The target is a bacterial NAD(P)H-dependent oxidoreductase.

Target sequence: MKKILVFSTSNSKNSINQKFAKYVANLIPNIKTTLLDINDFEMPIYSIDRENTYGIHPLAHDFKKNVKGHDALIISLAEHNGAYTAAFKNIFDWISRINDGSIWYDKPILLLSTSPGPRGAKTVLNTAKVTFGLMSKGEVTPFSLPEFNKNFDTNTGITDTLLKNELDKCITNFTNSI

Starting minibinder sequence: MLTPEERQARAFRRLIRFLREHGITGYSPRQVRSIAWELMELAAERGRSLDDDDDERIYPDDDLREVLAR

Every structure and binding outcome here comes from computation rather than experiment.

Problem 1. Does changing the binder's Pro4 to Glu and Arg30 to Pro improve predicted binding?

Solution. No, predicted binding falls. In the first helix, Glu4 keeps proline's contacts with target Tyr54 and Gly55. In the second, Pro30 still touches target Asp40 but loses Leu59. Binder Arg33 gains contact with that leucine, while binder Arg7 loses its hydrogen bond to the backbone of target Thr53. Proline may disturb the second helix, but either replacement could be responsible. The starting design remains the parent sequence, the best so far, on which each trial builds.

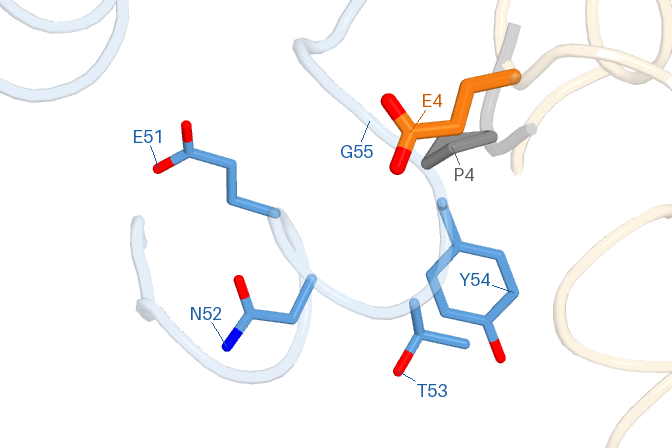
Pro4 to Glu near target Thr53, Tyr54 and Gly55, with the old side chain gray, the new one orange and target residues blue. Dashes in these pictures mark polar contacts in a single prediction; a bond that most other predictions lack is treated as absent in the text.

Problem 2. Is Leu50 to Met, in a binder loop, predicted to raise affinity?

Solution. No, it lowers predicted affinity and is dropped. Both side chains rest against target Tyr54, so the contacts alone do not explain the loss. Branched leucine may fit the ring more snugly than flexible methionine.

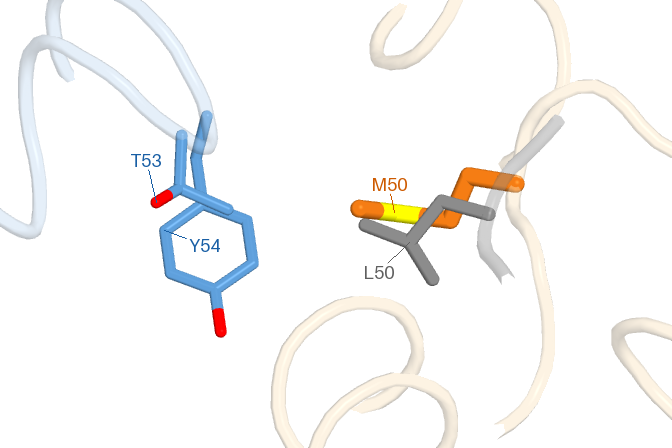
Leu50 to Met beside target Thr53 and Tyr54.

Problem 3. Is Leu68 to Ile, in the binder's third helix, a help or a liability?

Solution. Neither, as predicted binding is about the same. These similar hydrophobic residues both lack lasting contact with the target, which probably explains the tolerance. The parent sequence keeps leucine.

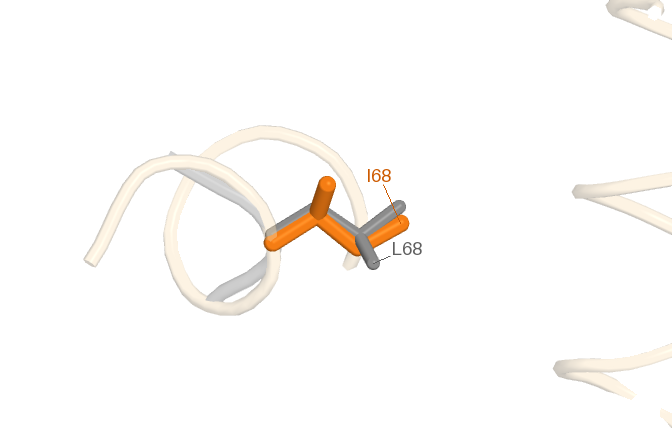
Leu68 to Ile, with no target residue close enough to draw.

Problem 4. Do the binder replacements Tyr27 to Leu and Ala44 to Val reduce predicted binding?

Solution. No, they increase it, and both enter the parent sequence. Loop position 27 makes no sustained target contact with either residue. In the second helix, Val44 meets target Tyr54 as alanine did, and its extra methyl groups may cover more of the ring. The loop replacement could also help indirectly, so the gain belongs to the pair.

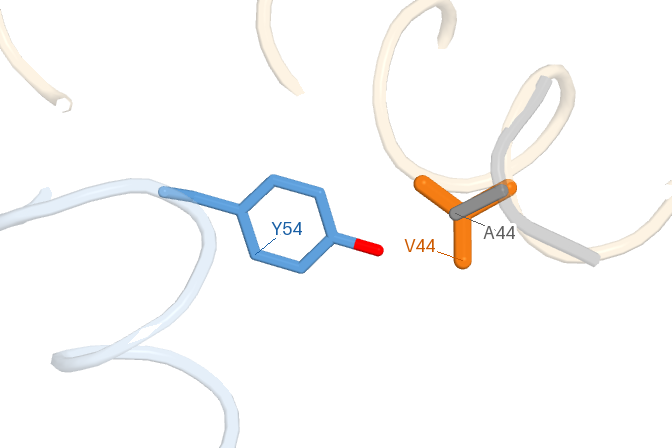
Ala44 to Val beside target Tyr54.

Problem 5. With Ser34 to Val in its second helix, is the binder expected to bind more or less tightly than the parent sequence?

Solution. More tightly, by prediction, and Val34 is carried forward. Serine only grazes target His57 and Leu59, whereas valine settles against Leu59, a natural partner for a nonpolar side chain. Binder Arg30 also gains a hydrogen bond to the backbone of target Asp40 and a salt bridge with target Asp62. Better packing may steady this part of the helix.

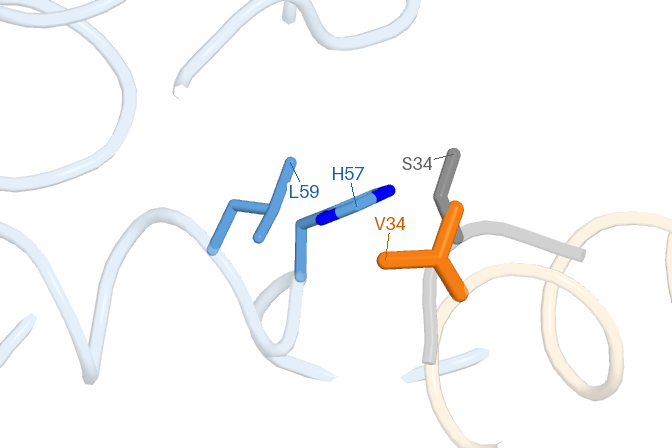
Ser34 to Val beside target His57 and Leu59.

Problem 6. Does Pro4 to Tyr, in the binder's first helix, make predicted binding better?

Solution. No, it becomes far worse, so proline stays. Tyrosine retains target Tyr54 and Gly55, reaches Asn52 and Thr53, and hydrogen bonds to the Asn52 backbone. However, binder Arg7 loses its bond to target Thr53, and binder Arg30 trades its new links for a salt bridge with target Asp40. The added contacts seem to come at the cost of a well-seated binder, perhaps because proline's rigid ring is gone.

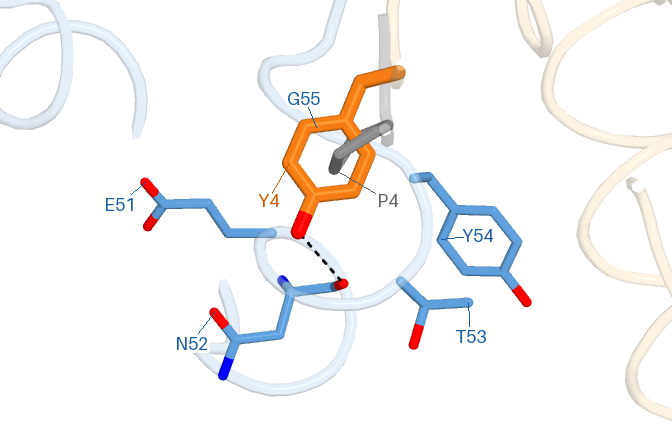
Pro4 to Tyr near target Asn52, Thr53, Tyr54 and Gly55.

Problem 7. Do Gln8 to Glu and Val44 to Ile together give the binder a gain in predicted affinity?

Solution. No, predicted affinity drops sharply, and both are discarded. In the parent sequence, Gln8 of the first helix hydrogen bonds to the backbone of target Tyr54 and Ile56, while Val44 touches Tyr54. The variant cannot be placed reliably on the target. Glutamate lacks glutamine's hydrogen bond donor and isoleucine might crowd the ring, but these possibilities cannot be separated.

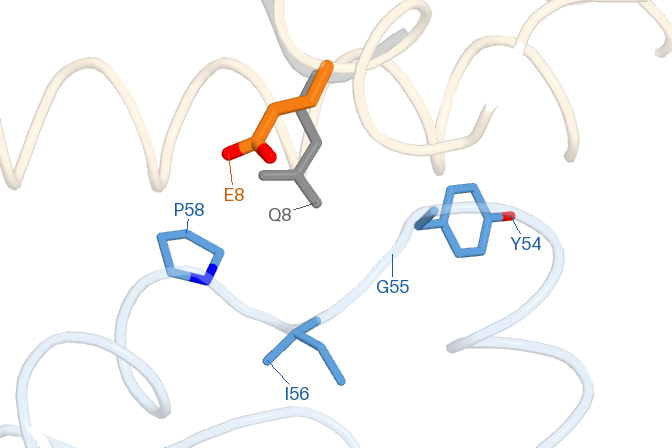
Gln8 to Glu near target Tyr54, Gly55, Ile56 and Pro58.

Problem 8. Does Val34 to Ala, in the binder's second helix, help or harm?

Solution. It harms predicted binding badly, so valine stays. Like the original serine, alanine only brushes target His57 and Leu59, and binder Arg30 loses its salt bridge with target Asp62. Together, the variants suggest that being nonpolar is insufficient here: the side chain must also be large enough to reach Leu59.

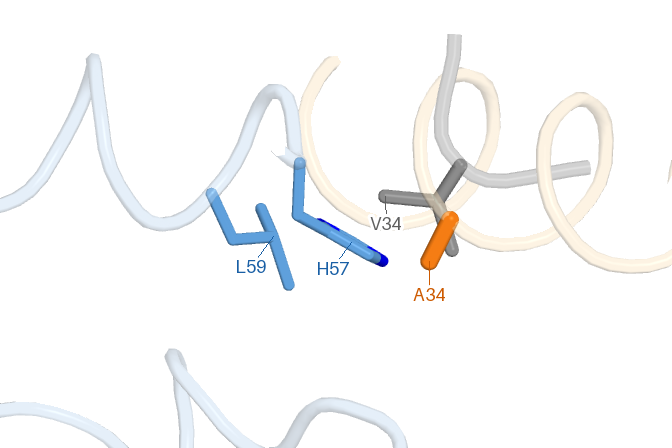
Val34 to Ala beside target His57 and Leu59.

Problem 9. Do Gln8 to Trp in the binder's first helix and Leu50 to Phe in its loop weaken predicted binding?

Solution. Yes, greatly, and neither is kept. Trp8 gives up glutamine's backbone hydrogen bonds and just skims target Pro58. Phe50 makes only glancing contact with target Thr53 and Tyr54, where leucine sat against the ring. Binder Pro4, Arg30 and Trp37 also lose contacts. The bulky aromatics appear to fit poorly, though their separate effects are unknown.

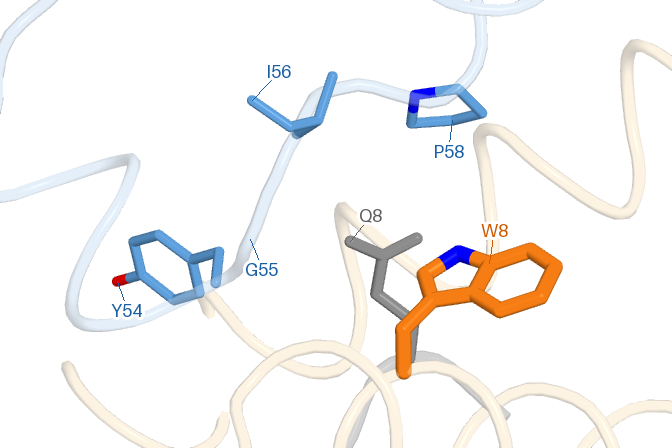
Gln8 to Trp near target Tyr54, Gly55, Ile56 and Pro58.

Problem 10. With Trp37 to Leu and Glu41 to Tyr in its second helix, should the binder hold the target more or less tightly?

Solution. Far less tightly, by prediction, so the parent sequence stands. Tryptophan spans target Tyr54 through Pro58 and reaches Trp94, whereas leucine retains only His57 and Pro58. Tyr41 touches target Pro44 and Tyr54 but cannot reproduce glutamate's salt bridge with target Arg50. Binder Pro4 loses its contacts too. Both the smaller surface and the missing charge plausibly contribute.

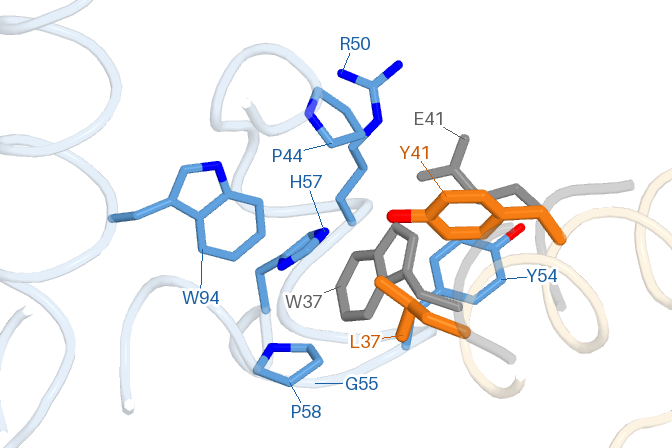
Trp37 to Leu and Glu41 to Tyr near target Arg50, Tyr54, His57, Pro58 and Trp94.

Problem 11. Does Trp37 to Tyr in the binder improve predicted binding?

Solution. No, predicted binding declines, and tryptophan stays. Tyrosine keeps target Tyr54, His57 and Pro58 and hydrogen bonds to the Gly55 backbone, but misses Ile56 and Trp94. The new bond apparently cannot make up for the reach of tryptophan's fused rings.

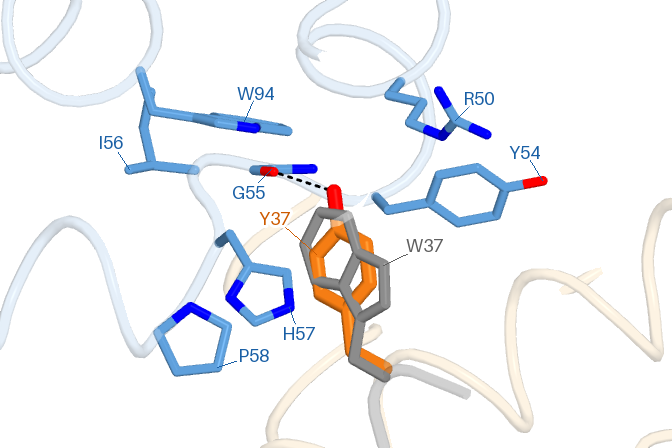
Trp37 to Tyr among target Tyr54, Gly55, Ile56, His57, Pro58 and Trp94.

Problem 12. Are Met40 to Glu and Glu41 to Ala, in the binder's second helix, predicted to raise affinity?

Solution. No, they cut predicted affinity severely and are dropped. Both original residues touch target Tyr54, and Glu41 pairs with target Arg50. The variant has no dependable modelled arrangement. Putting a charge where methionine covered the ring could be costly, as could removing the salt bridge.

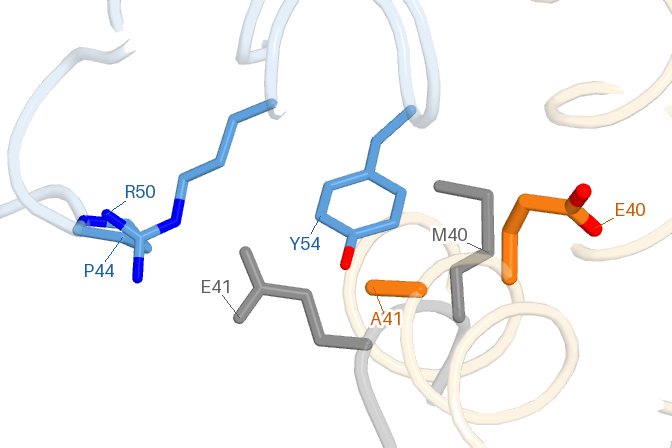
Met40 to Glu and Glu41 to Ala near target Pro44, Arg50 and Tyr54.

Problem 13. Is Leu19 to Ile, in the binder's first helix, an asset or a liability?

Solution. It is a major liability for predicted binding, so leucine stays. Leu19 has no persistent target contact, yet the variant's placement becomes uncertain. The interface offers no explanation. Isoleucine branches closer to the backbone and may upset the helix or the binder's internal packing.

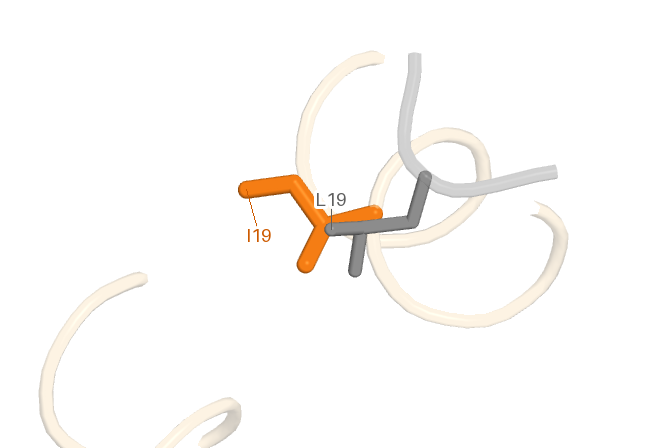
Leu19 to Ile, with the variant laid onto the parent sequence's pose and no target residue close enough to draw.

Problem 14. Does the binder replacement Pro4 to Glu, on its own, reduce predicted binding?

Solution. Yes, by a wide margin, and it is discarded. Glutamate still touches target Tyr54 and Gly55, so no lost contact accounts for this. Since tyrosine also fares badly, proline's compact, rigid shape probably matters near the start of this helix. The parent sequence has changed since the first trial, so this does not settle the effect of Pro30 there.

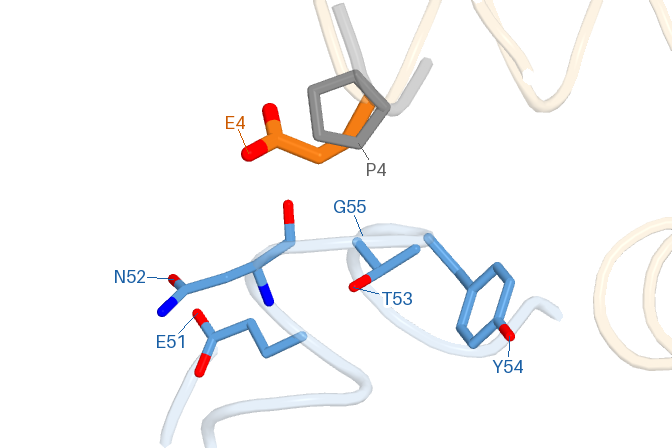
Pro4 to Glu near target Glu51, Thr53, Tyr54 and Gly55.

Problem 15. With Arg7 to Tyr in its first helix and Glu41 to Gln in its second, is the binder's expected grip tighter or looser?

Solution. The predicted grip is much looser, and neither replacement is kept. Tyr7 forms no stable target contact, forfeiting arginine's hydrogen bond to the Thr53 backbone. Gln41 still touches target Tyr54 but, being neutral, loses the salt bridge with target Arg50. Either loss, or both, could explain the result.

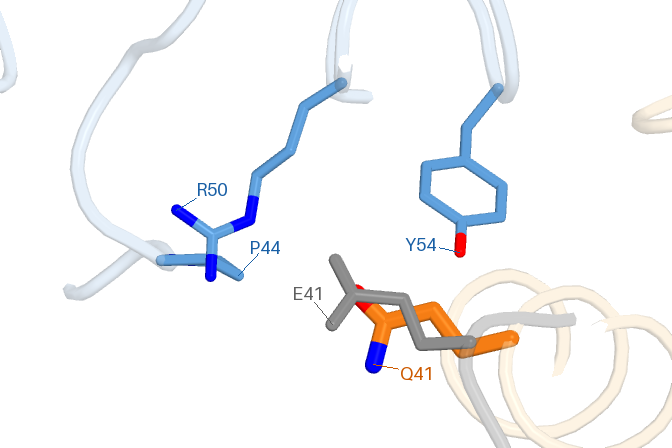
Glu41 to Gln near target Pro44, Arg50 and Tyr54.

Problem 16. Does Arg7 to Glu in the binder make predicted binding stronger?

Solution. No, it becomes far weaker, and arginine stays. The variant cannot be positioned on the target with confidence. Glutamate is shorter, oppositely charged and unable to donate a side-chain hydrogen bond, so it probably cannot replace arginine's link to the backbone of target Thr53.

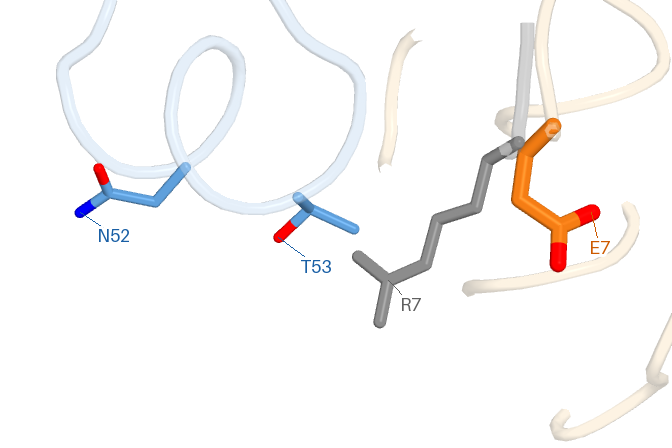
Arg7 to Glu near target Asn52 and Thr53.

The best design comes from trial 5 and carries Tyr27 to Leu, Ser34 to Val and Ala44 to Val. It has a confidently modelled interface and is predicted to bind far better than the starting design.

Final sequence: MLTPEERQARAFRRLIRFLREHGITGLSPRQVRVIAWELMELAVERGRSLDDDDDERIYPDDDLREVLAR

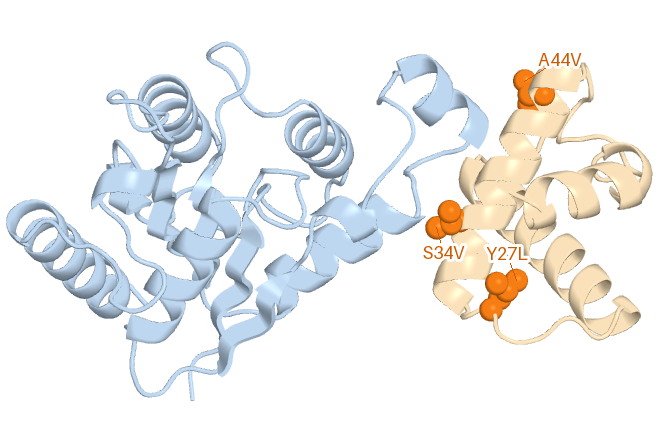
The whole final complex, with the target pale blue, the binder pale orange and side chains that differ from the start as orange spheres.

The predictions favor a binder that surrounds target Tyr54 with nonpolar side chains: Pro4, Met40, Val44, Leu50 and the broad rings of Trp37, which extend to target Pro58 and Trp94. At binder position 34 they favor valine, large enough to reach target Leu59. Around this packing, the favored design uses Arg7 and Gln8 to hydrogen bond to the target backbone, acidic Glu41 to pair with target Arg50, and basic Arg30 and Arg33 to meet target Asp62. The evidence for binder positions 8, 27, 30, 40, 41 and 44 comes only from paired replacements, and Arg33 is untested.

The predictions argue against shrinking the side chains at binder positions 34 or 37, replacing Pro4 with glutamate or tyrosine, and reversing the charge at position 7. They also favor keeping Leu50 over methionine and Leu19 over isoleucine, even though Leu19 lies outside the interface.